Researcher: The target is an anti-sigma-factor antagonist from Betaproteobacteria, or possibly one domain of it: MISHDVDNGIYRVKVEGEMTIYHALEHKQALLECLGHCTEMEINLSGVSEMDTTGFQLLVLAKREAEKIGRPMRLVKHSPATLEVMDLFHMAAYFGDPVVMP

The starting design is a 94-residue minibinder: GEEESEEERKKRIEIIKELVRESGKRKKRIIKRLREKAEKNGLSEEEVQEVAVKILLSNVDFLLSFADKDEEDVKKALEEAEEILEKLEKALDN

Structure prediction before any mutation:
Amino acid sequence: MISHDVDNGIYRVKVEGEMTIYHALEHKQALLECLGHCTEMEINLSGVSEMDTTGFQLLVLAKREAEKIGRPMRLVKHSPATLEVMDLFHMAAYFGDPVVMP
Amino acid sequence: GEEESEEERKKRIEIIKELVRESGKRKKRIIKRLREKAEKNGLSEEEVQEVAVKILLSNVDFLLSFADKDEEDVKKALEEAEEILEKLEKALDN
């Protein structure tokens, strides 16, 4: 499930549950719709219980789109599942905001 | 044939989702081995991972449109990406 709050044009997006192929079309549509209306987008992944390679590819697609339209996008929080994926691909810097984990 | 029934569409999508999930498991395993080999050989992990990520992203738009794809086309795209990653891993074995 993807939800958001708006704060002065900043879309604070939260993803809960699985970020996998089963939800990819829904997630793609929600993220791109937010991008179309935002001045900046922050994505909170702390509620993500599972992320597969499709979920990772979706985040990269959203980042590419944000860059194309000149609107910043960053990941502001992670879950254990999303941290494992980011570490595996060494892509935290690409998304601009690595989260400190204990 | 013209149009796929709704039941046939749901079955096709379920099959595709399983193919993608299984491919994802294999890709994660390959990339883990790539990291280990790059580190063991004293190579720039950043350069190796950059190439691996480019390979993963080469078909992202195709795969995200999976609902409109034949399962054979999806399978071929998944296998192509896996094969390229395996070739990169093999090159590190030299």

Where does it sit on the target?

Modeller: All structures and binding effects here are computed, and none is measured. The site is mostly helical. Binder helix 1 touches target I21, Y22, L88 and F89, while helix 2 lies along target Q57, L58, V60, L61 and R64.

Researcher: With the starting design as the template, what does the binder change L56R do?

Modeller: It is predicted to impair binding severely. Binder L56, in helix 2, rests against target F89 and makes a backbone hydrogen bond to target Q57. With arginine, no reliable complex emerges, probably because a charge suits that hydrophobic spot poorly.

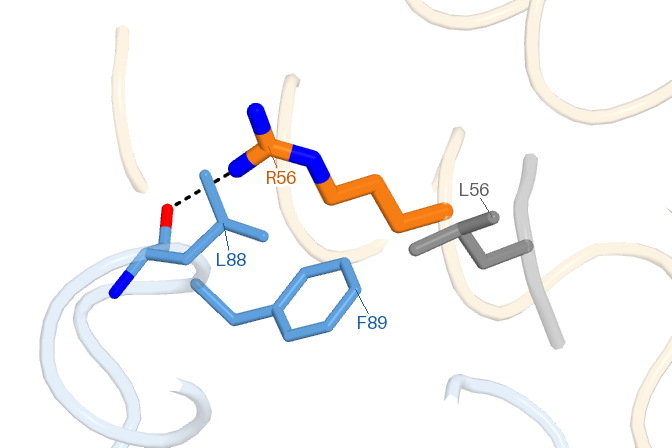
L56R near target L88 and F89, with the old side chain gray, the new one orange and target residues blue. Throughout, dashed lines are the polar contacts of just the one model drawn; some don't hold up in repeat predictions, and the text doesn't count them.

Researcher: What about R21K with F66H?

Modeller: The pair is predicted to improve binding. Binder R21 in helix 1 grazes target E50, and binder F66 in helix 2 touches target I21. Neither replacement keeps a steady contact, but binder I13 gains a backbone hydrogen bond to target Y22. The benefit may be indirect, and neither change can be credited alone. This design becomes the template.

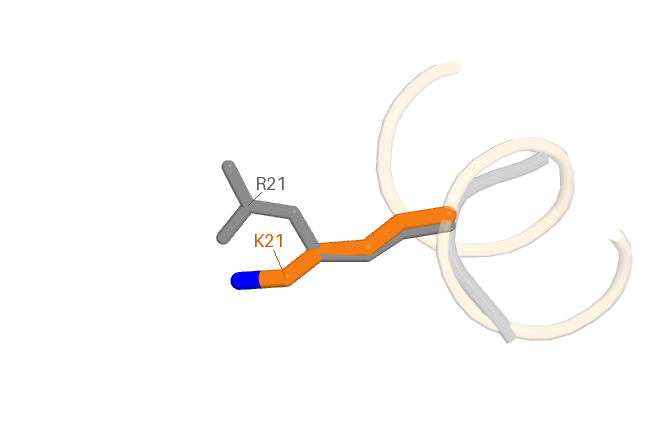
R21K, with the old binder laid onto the new pose and no target residue close enough to draw.

Researcher: And I31T together with L64Y?

Modeller: The modelled interaction gets much weaker. In the template, I31 in helix 1 meets target F89, and L64 in helix 2 meets target A24 and K28. The new design has no dependable placement. Added polarity at 31, added bulk at 64, or both could be responsible.

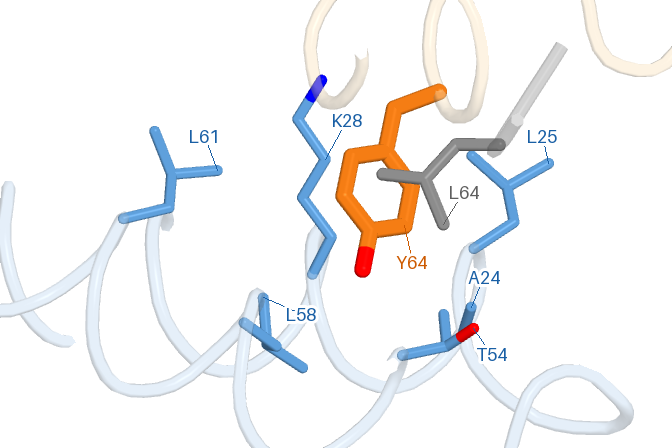
L64Y with target A24, L25, K28, T54, L58 and L61.

Researcher: How do R12L and L57D fare?

Modeller: They are predicted to diminish binding sharply. Binder R12 in helix 1 only brushes target Y22, whereas binder L57 in helix 2 nestles against target V60, L61 and R64. The complex becomes uncertain. Aspartate on that largely nonpolar patch is the likelier cause, though this pair cannot establish it.

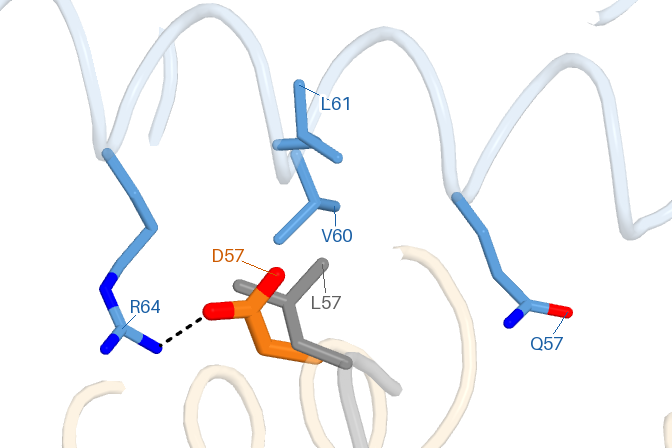
L57D with target Q57, V60, L61 and R64.

Researcher: What happens with L56I?

Modeller: The modelled interaction weakens. The template's leucine touches target F56, F89 and M91. Isoleucine keeps the backbone hydrogen bond but trades target F89 for packing against Q57 and V60, and binder I13 loses its bond to target Y22. Branching next to the backbone may fit less well here.

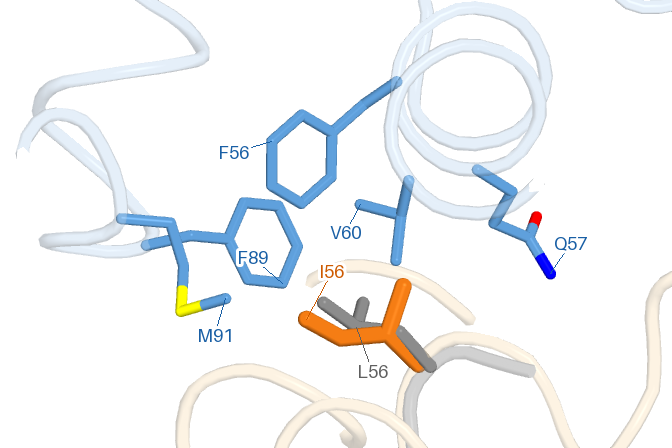
L56I with target F56, Q57, V60, F89 and M91.

Researcher: And L57F?

Modeller: It is predicted to impair binding greatly. Leucine's fit against target V60, L61 and R64 gives way to an unresolved arrangement. Phenylalanine is also hydrophobic, which suggests that shape matters too.

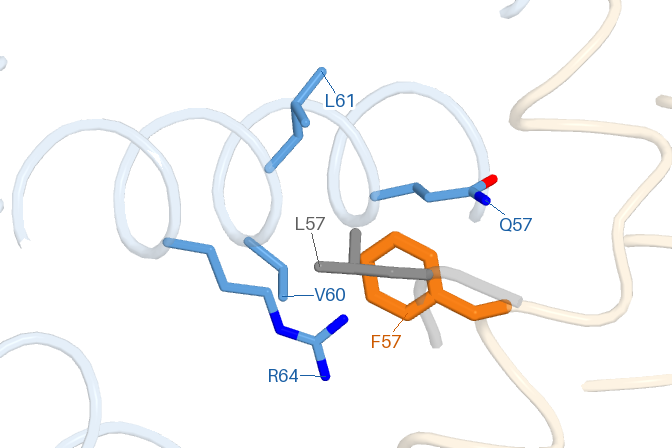
L57F beside target Q57, V60, L61 and R64.

Researcher: What does N59S do?

Modeller: It is predicted to diminish binding. Binder N59, in helix 2, hydrogen bonds to target Q57. Serine hardly reaches that residue, and is probably too short to keep the bond.

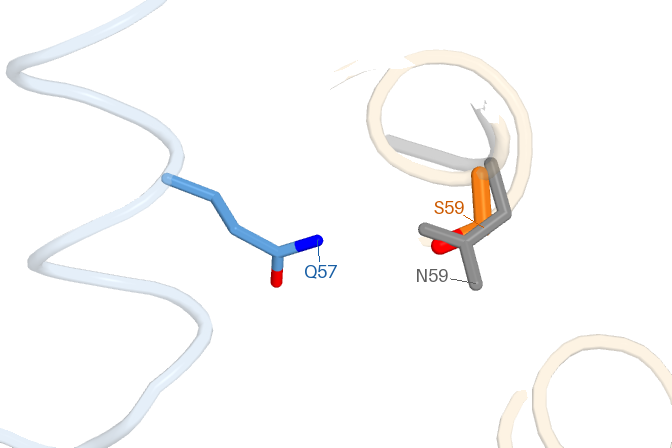
N59S with target Q57.

Researcher: What about Q49R with L56V?

Modeller: The modelled interaction gets far weaker. In the template, Q49 in helix 2 leans on target Y94, and L56 on target F56, F89 and M91. With both replaced, the binder cannot be placed reliably. The new charge, the shorter side chain or their combination may be the cause.

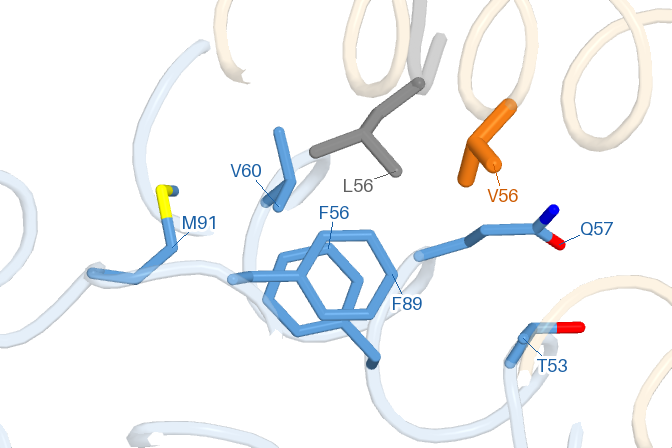
L56V with target T53, F56, Q57, V60, F89 and M91.

Researcher: And Q49L with L88A?

Modeller: These are predicted to impair binding. Binder position 49 shifts from target Y94 to M91, and binder N59 loses its hydrogen bond to target Q57. Binder position 88, in helix 3, has no lasting target contact either way, although it could matter through the fold.

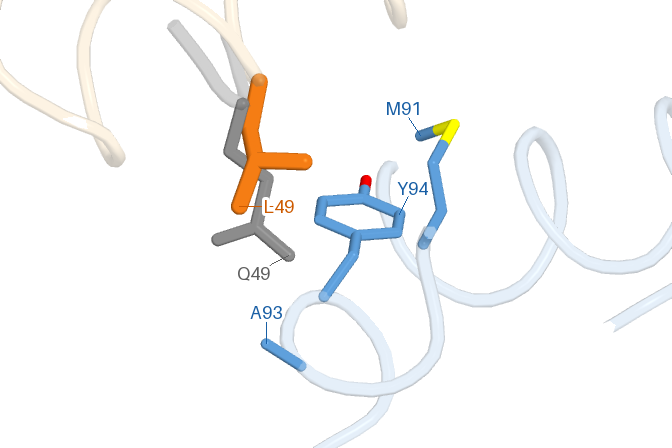
Q49L with target M91, A93 and Y94.

Researcher: How does L57E fare?

Modeller: It is predicted to diminish binding drastically. Glutamate could in principle pair with target R64, but no credible complex forms. Losing leucine's nonpolar contact with target V60 and L61 seems to outweigh any such attraction.

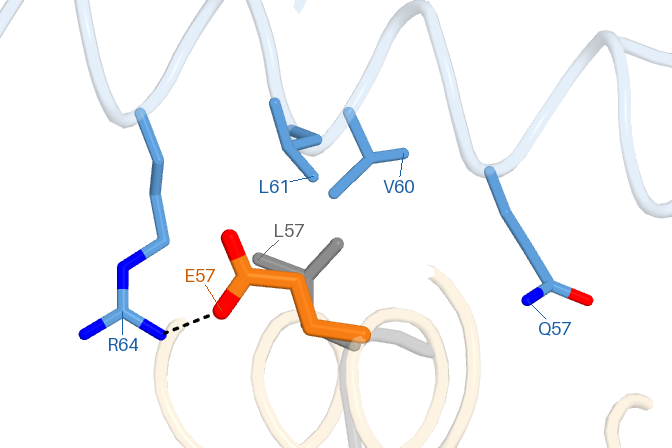
L57E near target Q57, V60, L61 and R64.

Researcher: What about N59Y?

Modeller: The modelled interaction gets weaker. The hydrogen bond to target Q57 disappears, and tyrosine finds no stable partner on the target. Taken with serine, this suggests that asparagine has a suitable length and polar geometry.

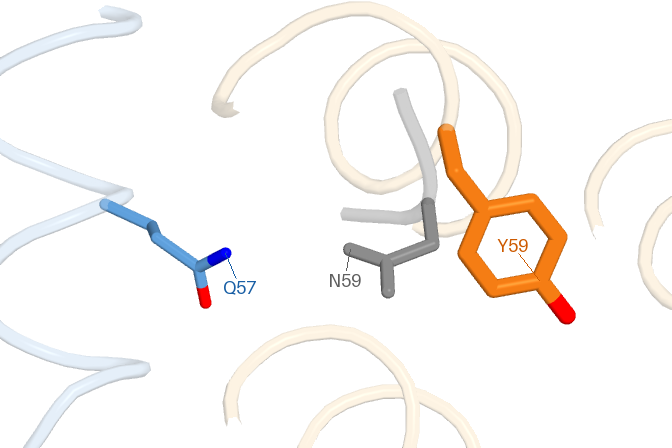
N59Y with target Q57.

Researcher: And V53H?

Modeller: It is predicted to impair binding severely. Binder V53, in helix 2, sits against target V60 and Y94. Histidine leaves the binder's placement in doubt, perhaps because its ring is too large or polar for that space.

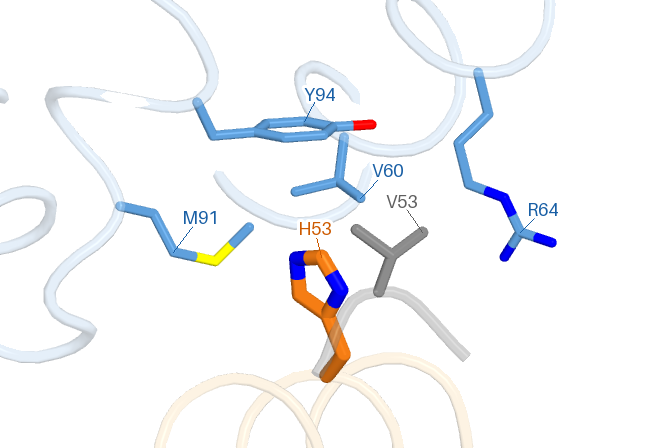
V53H with target V60, R64, M91 and Y94.

Researcher: What does L56V do alone?

Modeller: It is predicted to diminish binding. Valine retains target F56 and F89 and the backbone hydrogen bond, but exchanges target M91 for packing against Q57 and V60. As with isoleucine, binder I13 loses its bond to target Y22. The setback is smaller than with Q49R included, so that arginine probably adds harm.

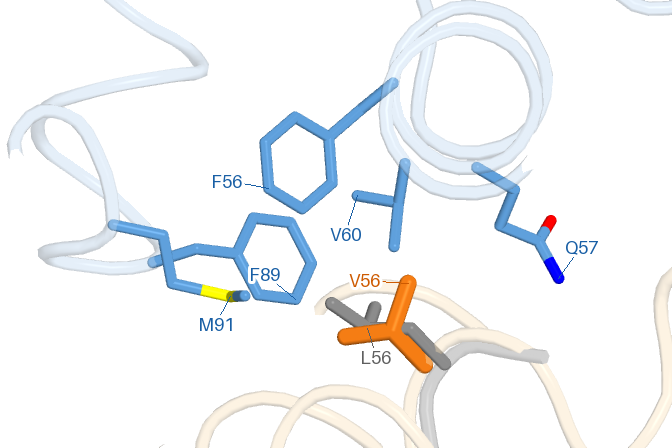
L56V beside target F56, Q57, V60, F89 and M91.

Researcher: And L57K?

Modeller: The modelled interaction becomes much weaker. No trustworthy arrangement replaces leucine's contacts with target V60, L61 and R64. Lysine might repel that arginine, but acidic residues fail too, so the loss of a well-fitting hydrophobic side chain is the simpler explanation.

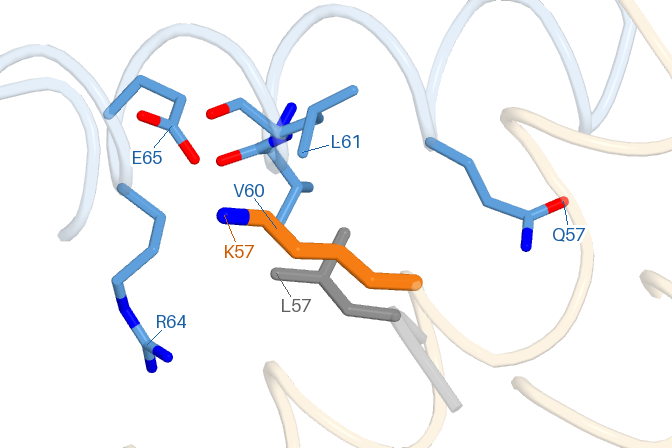
L57K laid onto the earlier design's pose, with target Q57, V60, L61, R64 and E65.

Researcher: What happens with L64V?

Modeller: Predicted binding is about unchanged. Valine keeps leucine's contacts with target A24 and K28 and adds target L25. A smaller aliphatic residue appears tolerated, but the template keeps leucine.

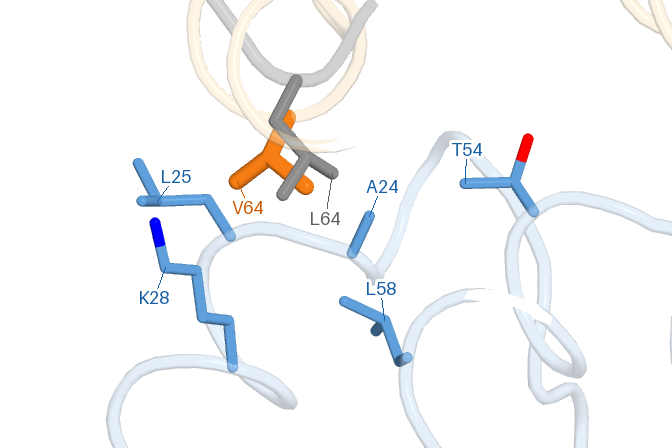
L64V with target A24, L25, K28, T54 and L58.

Researcher: How does V60L fare?

Modeller: It is predicted to boost binding greatly. Binder V60, in helix 2, touches target Q57, while leucine also reaches target L58 and L61, plausibly filling hydrophobic space that valine leaves open. Binder K27 gains a hydrogen bond to target Q57, and binder L78 meets target I21. In exchange, binder I13 loses its bond to target Y22, and binder L56 leaves target F56 and F89. This design becomes the template.

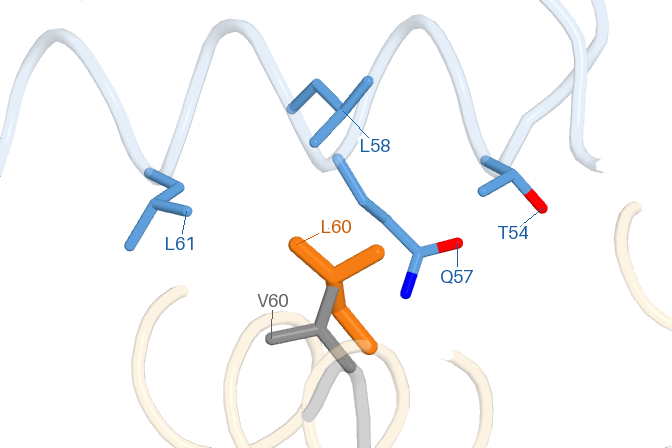
V60L with target T54, Q57, L58 and L61.

Researcher: What does L64Y do alone on this template?

Modeller: It is predicted to impair binding heavily. Tyrosine keeps target A24 and K28 but swaps L25 for L58. Binder K17 gains a salt bridge to target E18, and binder L56 regains target F56 and F89. However, binder K27 loses its packing against target Q57 and F89, and binder L78 leaves target I21. The bulky ring may shift the whole binder.

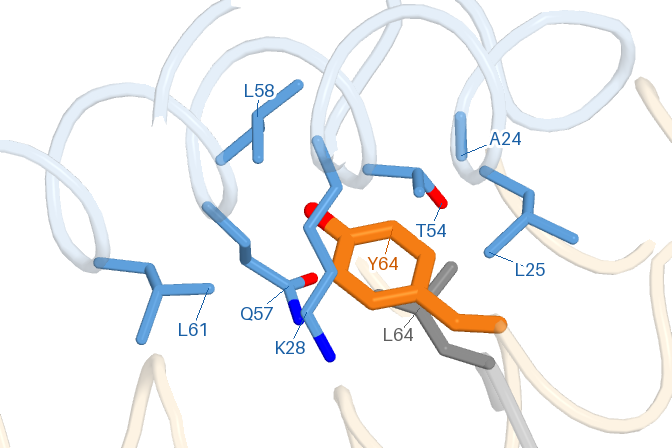
L64Y among target A24, L25, K28, T54, Q57, L58 and L61.

Researcher: And L78I?

Modeller: The modelled interaction stays much the same. Either side chain reaches target I21 from helix 3, and binder V53 picks up a contact with target R64. The template keeps leucine.

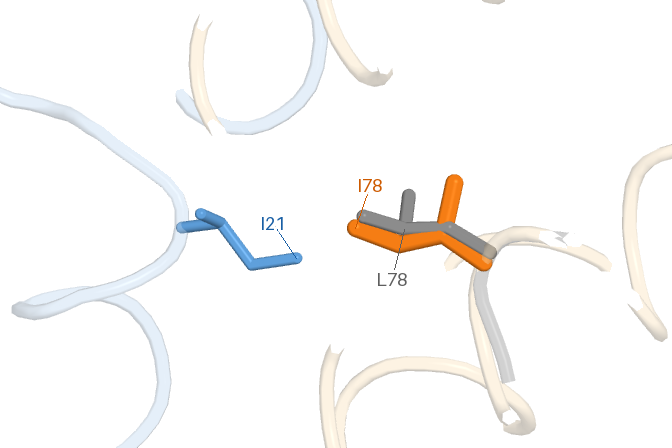
L78I with target I21.

Researcher: Which design comes out best overall?

Modeller: The one carrying R21K, V60L and F66H, which is predicted to bind far better than the start, with a confidently modelled interface: GEEESEEERKKRIEIIKELVKESGKRKKRIIKRLREKAEKNGLSEEEVQEVAVKILLSNLDFLLSHADKDEEDVKKALEEAEEILEKLEKALDN

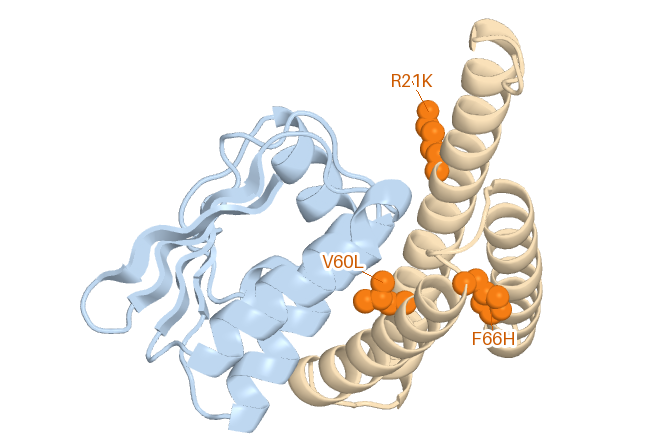
The final complex, with the target pale blue, the binder pale orange and the side chains changed by R21K, V60L and F66H as orange spheres.

Researcher: So what does this target want from a binder?

Modeller: The predictions favor closely fitted aliphatic side chains along binder helix 2. That means valine at 53 against target V60 and Y94, leucine at 56 near target M91, leucine at 57 against target V60, L61 and R64, and leucine at 60 reaching target L58 and L61. Binder position 64 accepts leucine or valine, and 78 in helix 3 accepts leucine or isoleucine.

They also favor hydrogen bonds to target Q57, supplied by binder N59, K27 and a backbone bond at 56, and keeping binder Q49 beside target Y94, though the evidence there comes from paired changes. In the binder, they disfavor charge or phenylalanine at 57, arginine or beta-branched residues at 56, histidine at 53, serine or tyrosine at 59, and tyrosine at 64.